# Editing a minibinder against an Oxalobacteraceae cyclic nucleotide-binding domain-containing protein

Target sequence: MNPDQALQGFRLVGAGTTFQSRDMCDMIAESQLFSDLDWKDIEALAAYLQCYEVSAGTTIFREGESGSYMGFLVKGEIGIVKTDLDGTPHRIVSVGHGKTIGEMSIIDGEKRSATCIASQNCTLLLLTRNNYQRIIREKPALAVQILARLAKLMSQRLRSVSGQLVEFL

Starting binder, 76 residues: MSDEEKAVKILKKIMKKLEESAYEFAKKLIKKGVNLGNIDDFFDKAEKKNPDLFSDFDIYYKKAVVKSLEELLKKS

The two are predicted to dock like this:
């Protein structure tokens, strides 16, 4: 089953609803966001994730698209690309192992803030908005842990970004 | 309050802080002569010094700053 139309060009290698693998749990444990979760919570989370392989050169999502998932980069490298005012694309940053992409869109339902392209072959863990809503209903304590960790990450980044940008004034 | 309600409240508080921080930062940018024509150069310099600063959230914050800058420049 294709999890969403926005995932064309992705190769599903693992899904958690009827299949949980030790490899999925190990990948979750390596993520920046979940590395210190208790193992039983990692196992519970694995049931809601899908693991994909994405070839170098594949566009993961485009700026301005409606977002329906967030991702965790297990292997590879993702380039983030912005279009300047004249329409010319510019690569602004690379995202590596353990980092998240697309978290804002899945949380607030807004459009993607940038284009993400696989600059190497990548392995991604995906959490869809629908499966997050399932976690809220079925395992609300786990949903709270996920949101608290996202909130902590966002708070750290807000302090970092704003503090560093002020230095350039 | 339920766990779900607590989670939503936490997220809303962080989004409000982001918008307020972006607005206040845009006011400082105007005082330094930054406008829509040179804002990308400003961000590029900051990002080169700290390449680990990038995530979807950081890009979202920069968009919020640009939006606030547009609003403030229309007033002047």
């Amino acid at each position: 089953m294709n999890p969403d139309q926005a995932l064309q060009g992705f190769r599903l290698v693992g899904a958690g609803t009827t299949f949980q693998s030790r490899d999925m749990c190990d990948m979750i444990a390596e993520s920046q966001l979940f590395s210190d979760l208790d193992w039983k919570d990692i196992e519970a989370l694995a049931a809601y994730l899908q693991c994909y392989e994405v070839s170098a050169g594949t566009t993961i999502f485009r700026e301005g698209e409606s977002g329906s998932y967030m991702g965790f980069l297990v292997k590879g490298e993702i380039g983030i690309v912005k279009t300047d005012l004249d329409g010319t694309p510019h690569r602004i940053v690379s995202v590596g192992h353990g980092k998240t992409i697309g978290e804002m869109s899945i949380i607030d339902g807004e459009k993607r803030s940038a284009t993400c392209i696989a600059s190497q072959n990548c392995t991604l863990l995906l959490l869809t908005r629908n499966n997050y809503q399932r976690i809220i209903r079925e395992k609300p304590a786990l949903a709270v842990q996920i949101l608290a960790r996202l909130a902590k990450l966002m708070s750290q980044r807000l302090r970092s970004v704003s503090g560093q940008l002020v230095e350039f004034l | 309050m339920s766990d779900e309600e607590k989670a939503v409240k936490i997220l809303k508080k962080i989004m409000k802080k982001l918008e307020e921080s972006a607005y206040e930062f845009a006011k400082k940018l105007i005082k330094k002569g930054v406008n829509l024509g040179n804002i990308d150069d400003f961000f590029d310099k900051a990002e080169k010094k700290n390449p680990d600063l990038f995530s979807d959230f950081d890009i979202y914050y920069k968009k919020a700053v640009v939006k606030s800058l547009e609003e403030l420049l229309k007033k002047s």

The site ran along a largely hydrophobic, mostly helical stretch of the target from V144 to L169. It also took in target M104 and I107 and a more polar region around E63, K82, E103 and S113. The binder met this surface with three helices and a connecting loop.

All structures and effects on binding were predicted computationally, and none was measured. Each variant was built from and compared with the incumbent, the best design up to that point.

## D3S+F25M

Introducing D3S+F25M gave an improvement in predicted binding. In binder helix 1, D3 had rested against target V144, which S3 only grazed. M25 kept the phenylalanine's contacts with target L165 and V166 but exchanged L169 for S162. Flexible methionine may have fitted this helical surface better, although neither edit was tested alone. Both were carried forward.

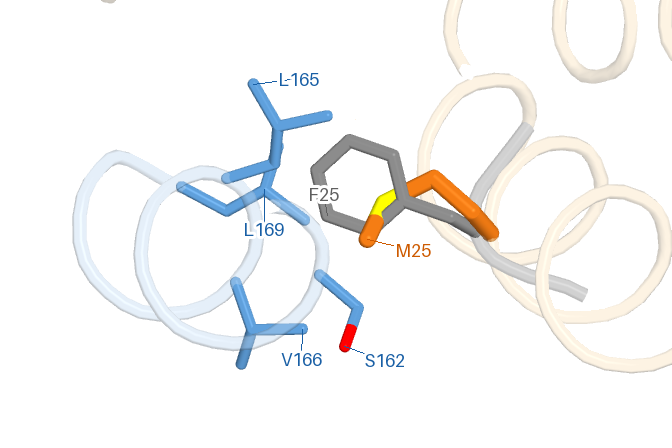
F25M beside target S162, L165, V166 and L169, with the old side chain gray, the new one orange and target residues blue. The close-ups each come from a single predicted structure, whose polar contacts are dashed; the text follows the consensus of the predictions, so the two can differ.

## S55Y+F57Y

Where S55Y+F57Y was made, computed affinity fell sharply. Binder loop residue S55 had only brushed target R157, while F57 in helix 3 lay against target M104, M154, R157 and L158. The variant could not be placed reliably. Added bulk or a poorly accommodated hydroxyl could have been responsible, but the two edits could not be separated.

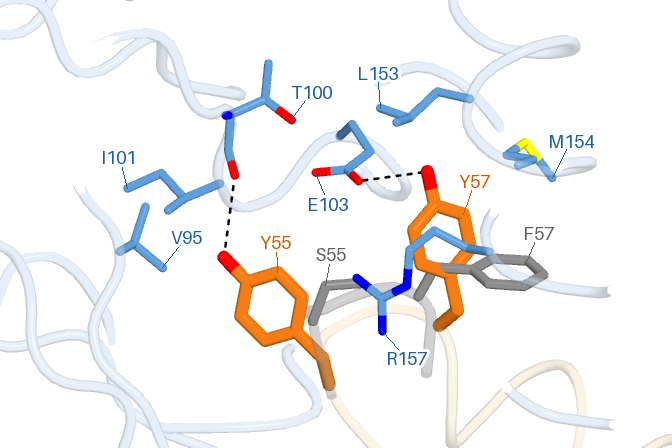
S55Y+F57Y with target residues including E103, L153, M154 and R157.

## F42Y

Under F42Y, modelled binding to the target was worse. F42 in binder helix 2 had nestled among target L165, F168 and L169, and the tyrosine variant yielded no trustworthy pose. Since only a hydroxyl was added, this nonpolar patch probably offered little to compensate for burying a polar group.

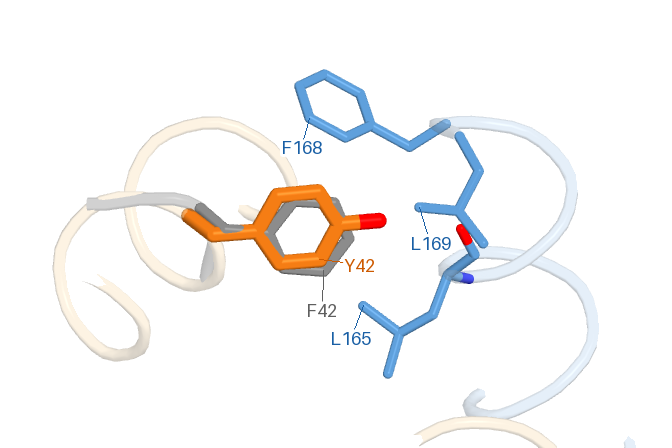
F42Y laid onto the earlier design's pose, with target L165, F168 and L169.

## D56N

Introducing D56N brought a decline in predicted binding. D56 in binder helix 3 had hydrogen-bonded to the backbone of target E103 and touched M104, despite lying near E103's negative charge. Asparagine removed that repulsion but made only glancing contacts, suggesting that the backbone bond was worth more than the charge relief.

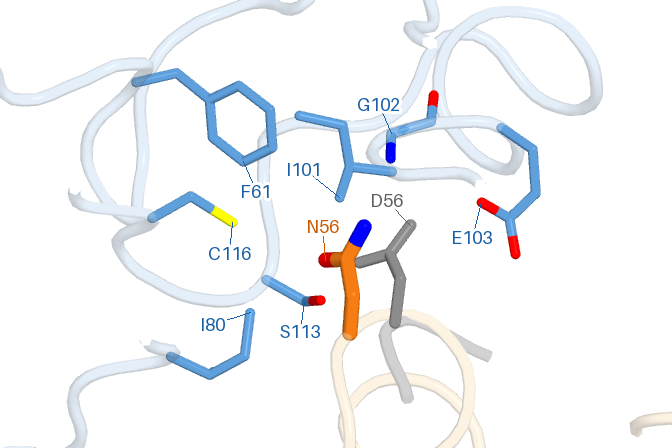
D56N with target residues including G102, E103 and S113.

## D56Q

With D56Q, the binder's expected affinity slipped. Glutamine traded the aspartate's contacts with target E103 and M104 for a backbone hydrogen bond to S113. Binder Y60 and K63 picked up target E110, but binder D58 lost its salt bridge to target R157. Neither amide matched aspartate, perhaps because a short carboxylate best suited the target backbone here.

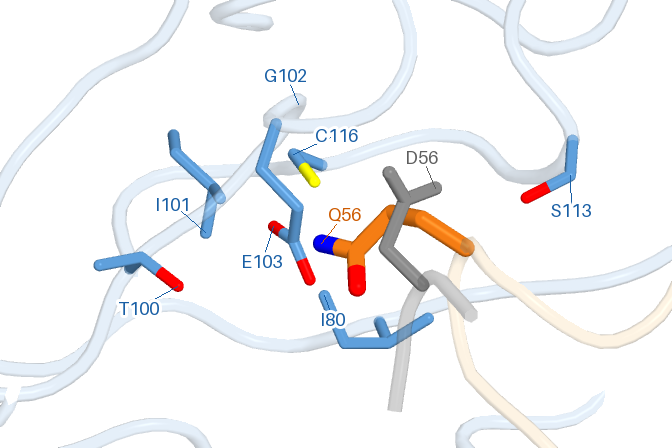
D56Q with target residues including I80, G102, E103 and S113.

## K32M

Under K32M, computed binding was weaker. Both lysine and methionine at this position in binder helix 1 leaned on target L169, so the contacts did not explain the loss.

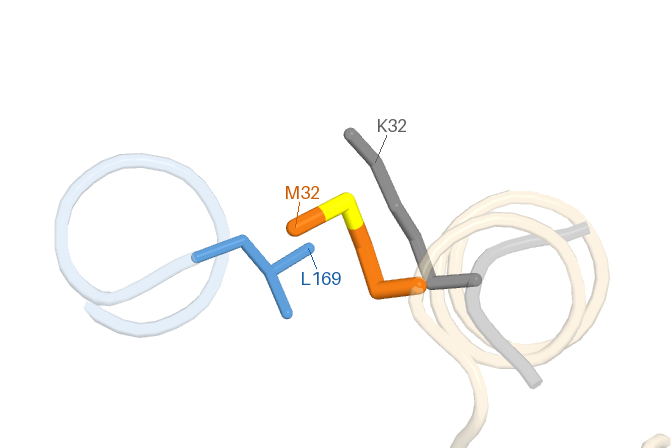
K32M beside target L169.

## N50Y

Introducing N50Y produced a large improvement in predicted binding. Binder loop residue N50 had touched and hydrogen-bonded to target Q164. Tyrosine stayed against Q164, reached F168 and hydrogen-bonded to E167 instead. Its ring and hydroxyl plausibly served both the nonpolar and polar parts of this helix end. Elsewhere, binder L11, L36 and D40 gained contacts with target M154, L85 and D84, respectively. This variant became the incumbent.

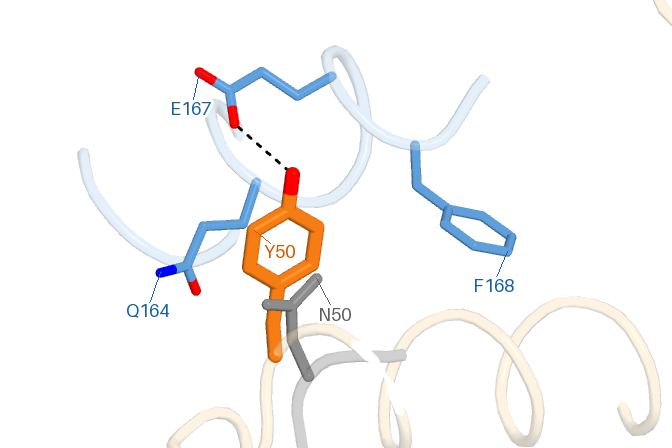
N50Y with target Q164, E167 and F168.

## A46E

Where A46E was made, modelled affinity dropped steeply. A46 in binder helix 2 had sat against target F168, and the variant's placement was uncertain. A larger, charged side chain probably could not fit where a methyl group had met the aromatic residue.

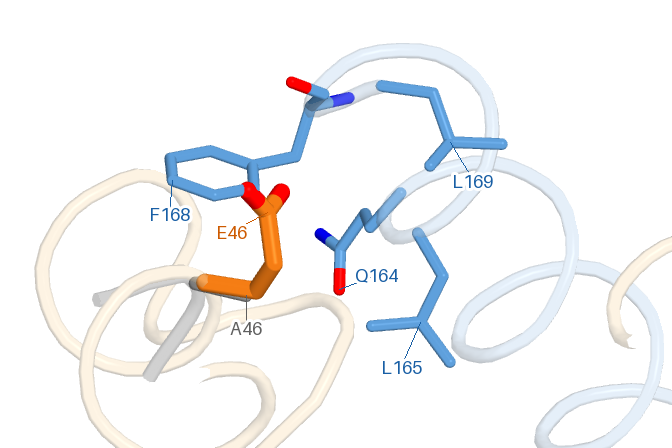
A46E laid onto the earlier design's pose, with target Q164, L165, F168 and L169.

## L53F

Under L53F, predicted binding was worse. Binder loop residue L53 had contacted target V161 and Q164. Phenylalanine kept both and added L165, but binder M25 lost target V166. The larger ring may have gained its contact by disturbing the fit along the same target helix.

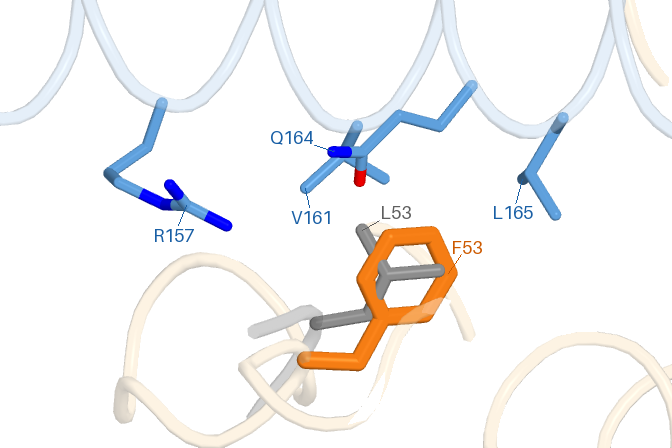
L53F with target R157, V161, Q164 and L165.

## L18E

Introducing L18E led to a large decline in computed binding. L18 in binder helix 1 had only skimmed target L158, whereas glutamate pressed against it. Binder S55 gained a hydrogen bond to target R157, but binder L11 and M15 lost target M154, and M15 also lost target M104. A charge beside this hydrophobic cluster likely unsettled it.

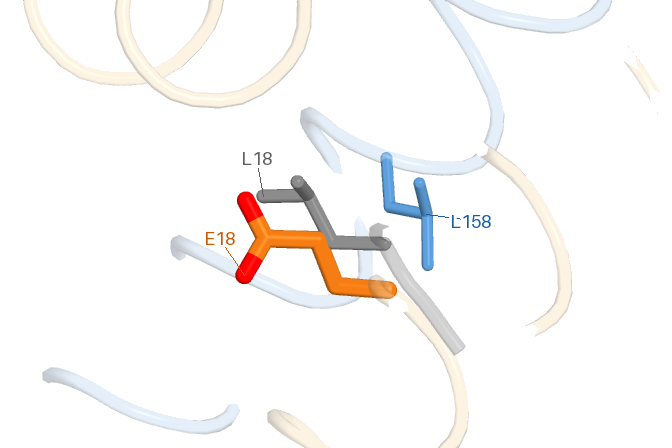
L18E beside target L158.

## L53G+F57L

With L53G+F57L, expected affinity fell far below the incumbent's. Binder L53 had covered target V161 and Q164, while F57 contacted target M104, M154, R157 and L158 and made a backbone hydrogen bond to E103. No dependable pose emerged. Glycine removed a side chain and may have loosened the loop, but neither edit could be blamed individually.

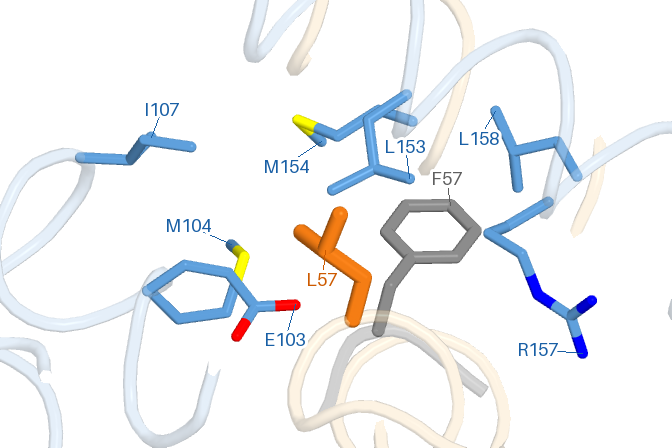
F57L with target residues including M104, M154, R157 and L158.

## E4D

Under E4D, modelled binding was much worse. In the incumbent, E4 near the start of binder helix 1 had lain against target V144. Aspartate held no lasting target contact, and binder L11 and L36 lost target M154 and L85, respectively. With charge unchanged, shorter reach or aspartate's lower helix propensity was a plausible cause.

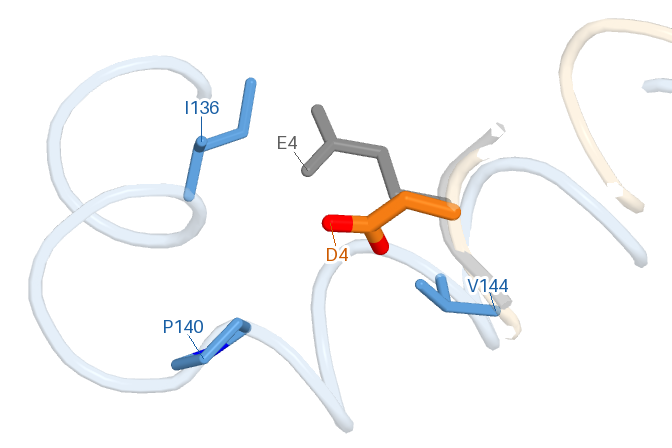
E4D with target I136, P140 and V144.

## Y50T

Introducing Y50T caused a steep decline in predicted binding. Threonine in this binder loop scarcely reached target Q164 and lost the tyrosine's contacts with E167 and F168. Binder L11 and M15 also came away from target M154. Like the original asparagine, threonine seemed too short to span the patch.

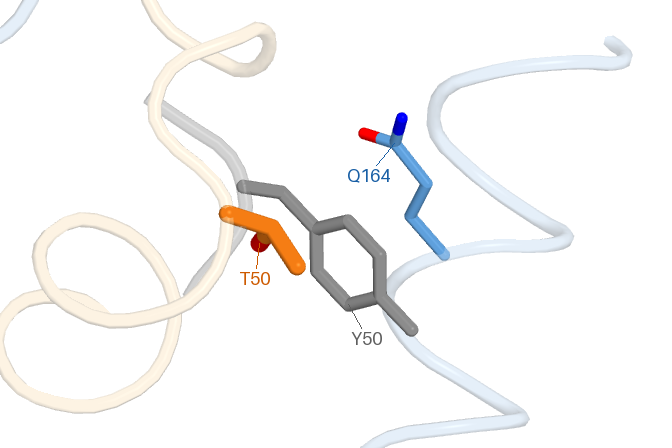
Y50T beside target Q164, with the old binder laid onto the new pose.

## D58Q

Where D58Q was made, computed affinity dropped sharply. D58 in binder helix 3 had formed a salt bridge with target R157 and touched V161. Neutral glutamine kept only the V161 contact, and contacts along binder helix 1 shifted. The missing charge pair was the simplest explanation.

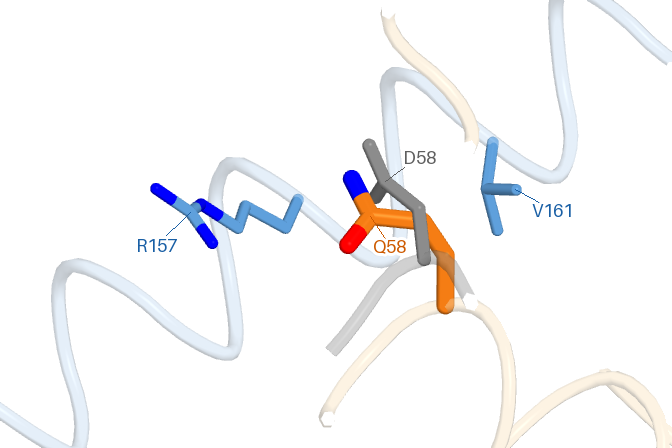
D58Q with target R157 and V161.

## Y61I

Under Y61I, predicted binding was far weaker. Y61 in binder helix 3 had stretched across target L158, V161, S162 and L165, while isoleucine reached only L158 and V161. Binder M15 and L36 also lost contacts, although binder D52 gained a hydrogen bond to target Q164. Covering successive turns of the target helix apparently took the longer side chain.

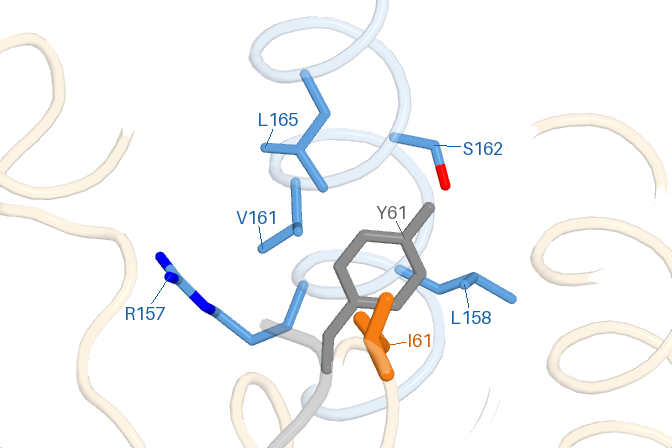
Y61I with target R157, L158, V161, S162 and L165.

## D40L

Introducing D40L gave a decline in modelled binding. D40 in binder helix 2 had sat against the like-charged target D84 while hydrogen-bonding to the backbone of L85. Leucine's side chain could not make that bond and hardly met L85. As at binder position 56, the bond may have outweighed the repulsion.

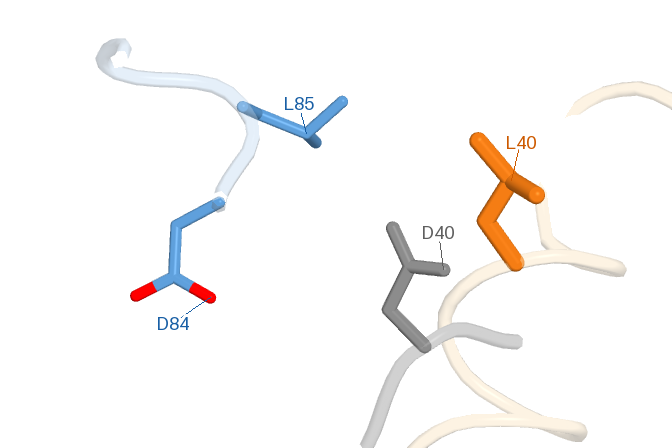
D40L with target D84 and L85.

## I59P

Where I59P was made, expected affinity was roughly preserved. I59 in binder helix 3 had touched target S113 and A114. Proline kept only S113, and contacts along binder helix 1 rearranged. Proline is often tolerated near the start of a helix, which may have applied here. The edit was not carried forward.

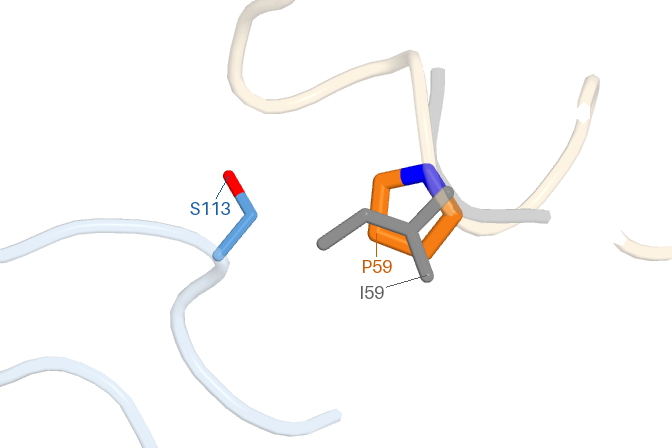
I59P beside target S113, with the old binder laid onto the new pose.

## F57I

Under F57I, predicted binding was better. Isoleucine in binder helix 3 retained target M104, M154 and R157, exchanged L158 for L153, and lay against E103 without the earlier backbone hydrogen bond. Binder K63 lost its packing against target S113. The compact, branched side chain may have suited this hydrophobic patch better than a flat ring. Leucine had been tried only alongside L53G, so it offered no clean comparison. F57I was kept.

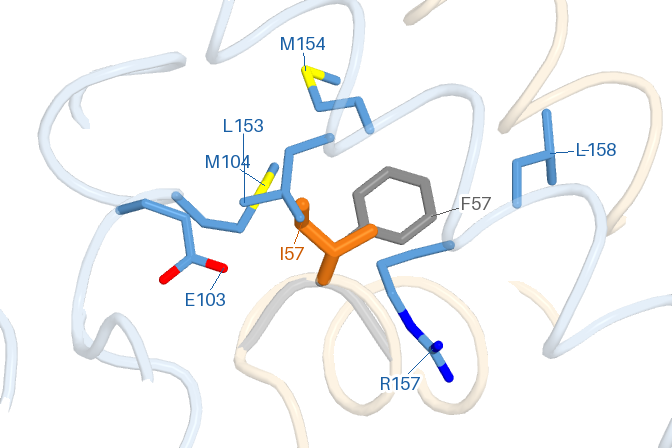
F57I with target E103, M104, L153, M154, R157 and L158.

## D3S+F25M+N50Y+F57I

The best design overall carried D3S+F25M+N50Y+F57I. It was predicted to bind far better than the starting binder, and its interface was modelled with confidence.

Final binder: MSSEEKAVKILKKIMKKLEESAYEMAKKLIKKGVNLGNIDDFFDKAEKKYPDLFSDIDIYYKKAVVKSLEELLKKS

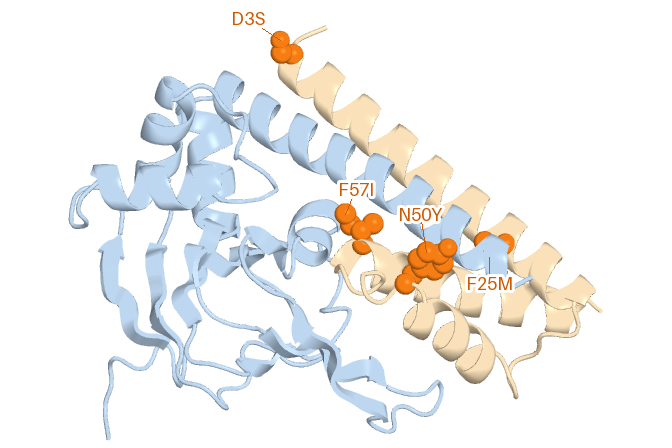
The whole final complex, with the target pale blue, the binder pale orange and side chains that differ from the start as orange spheres.

The predictions favored close, largely nonpolar coverage of the target helix from L153 to F168. On the binder, this meant tyrosine at 50 to reach target Q164 and E167, tyrosine at 61 to span target L158 to L165, and isoleucine at 57 against target M104 and M154. Binder F42, A46 and L53 were each preferred to a larger or more polar replacement, while S3 and M25 were supported only as a pair.

They also favored aspartate at binder position 58 to pair with target R157, and at 40 and 56 to bond to the target backbone, even beside acidic neighbours. The binder changes to avoid were neutralizing those aspartates, putting glutamate at 18 or 46, shortening the side chains at 4, 50 or 61, and replacing K32 with methionine.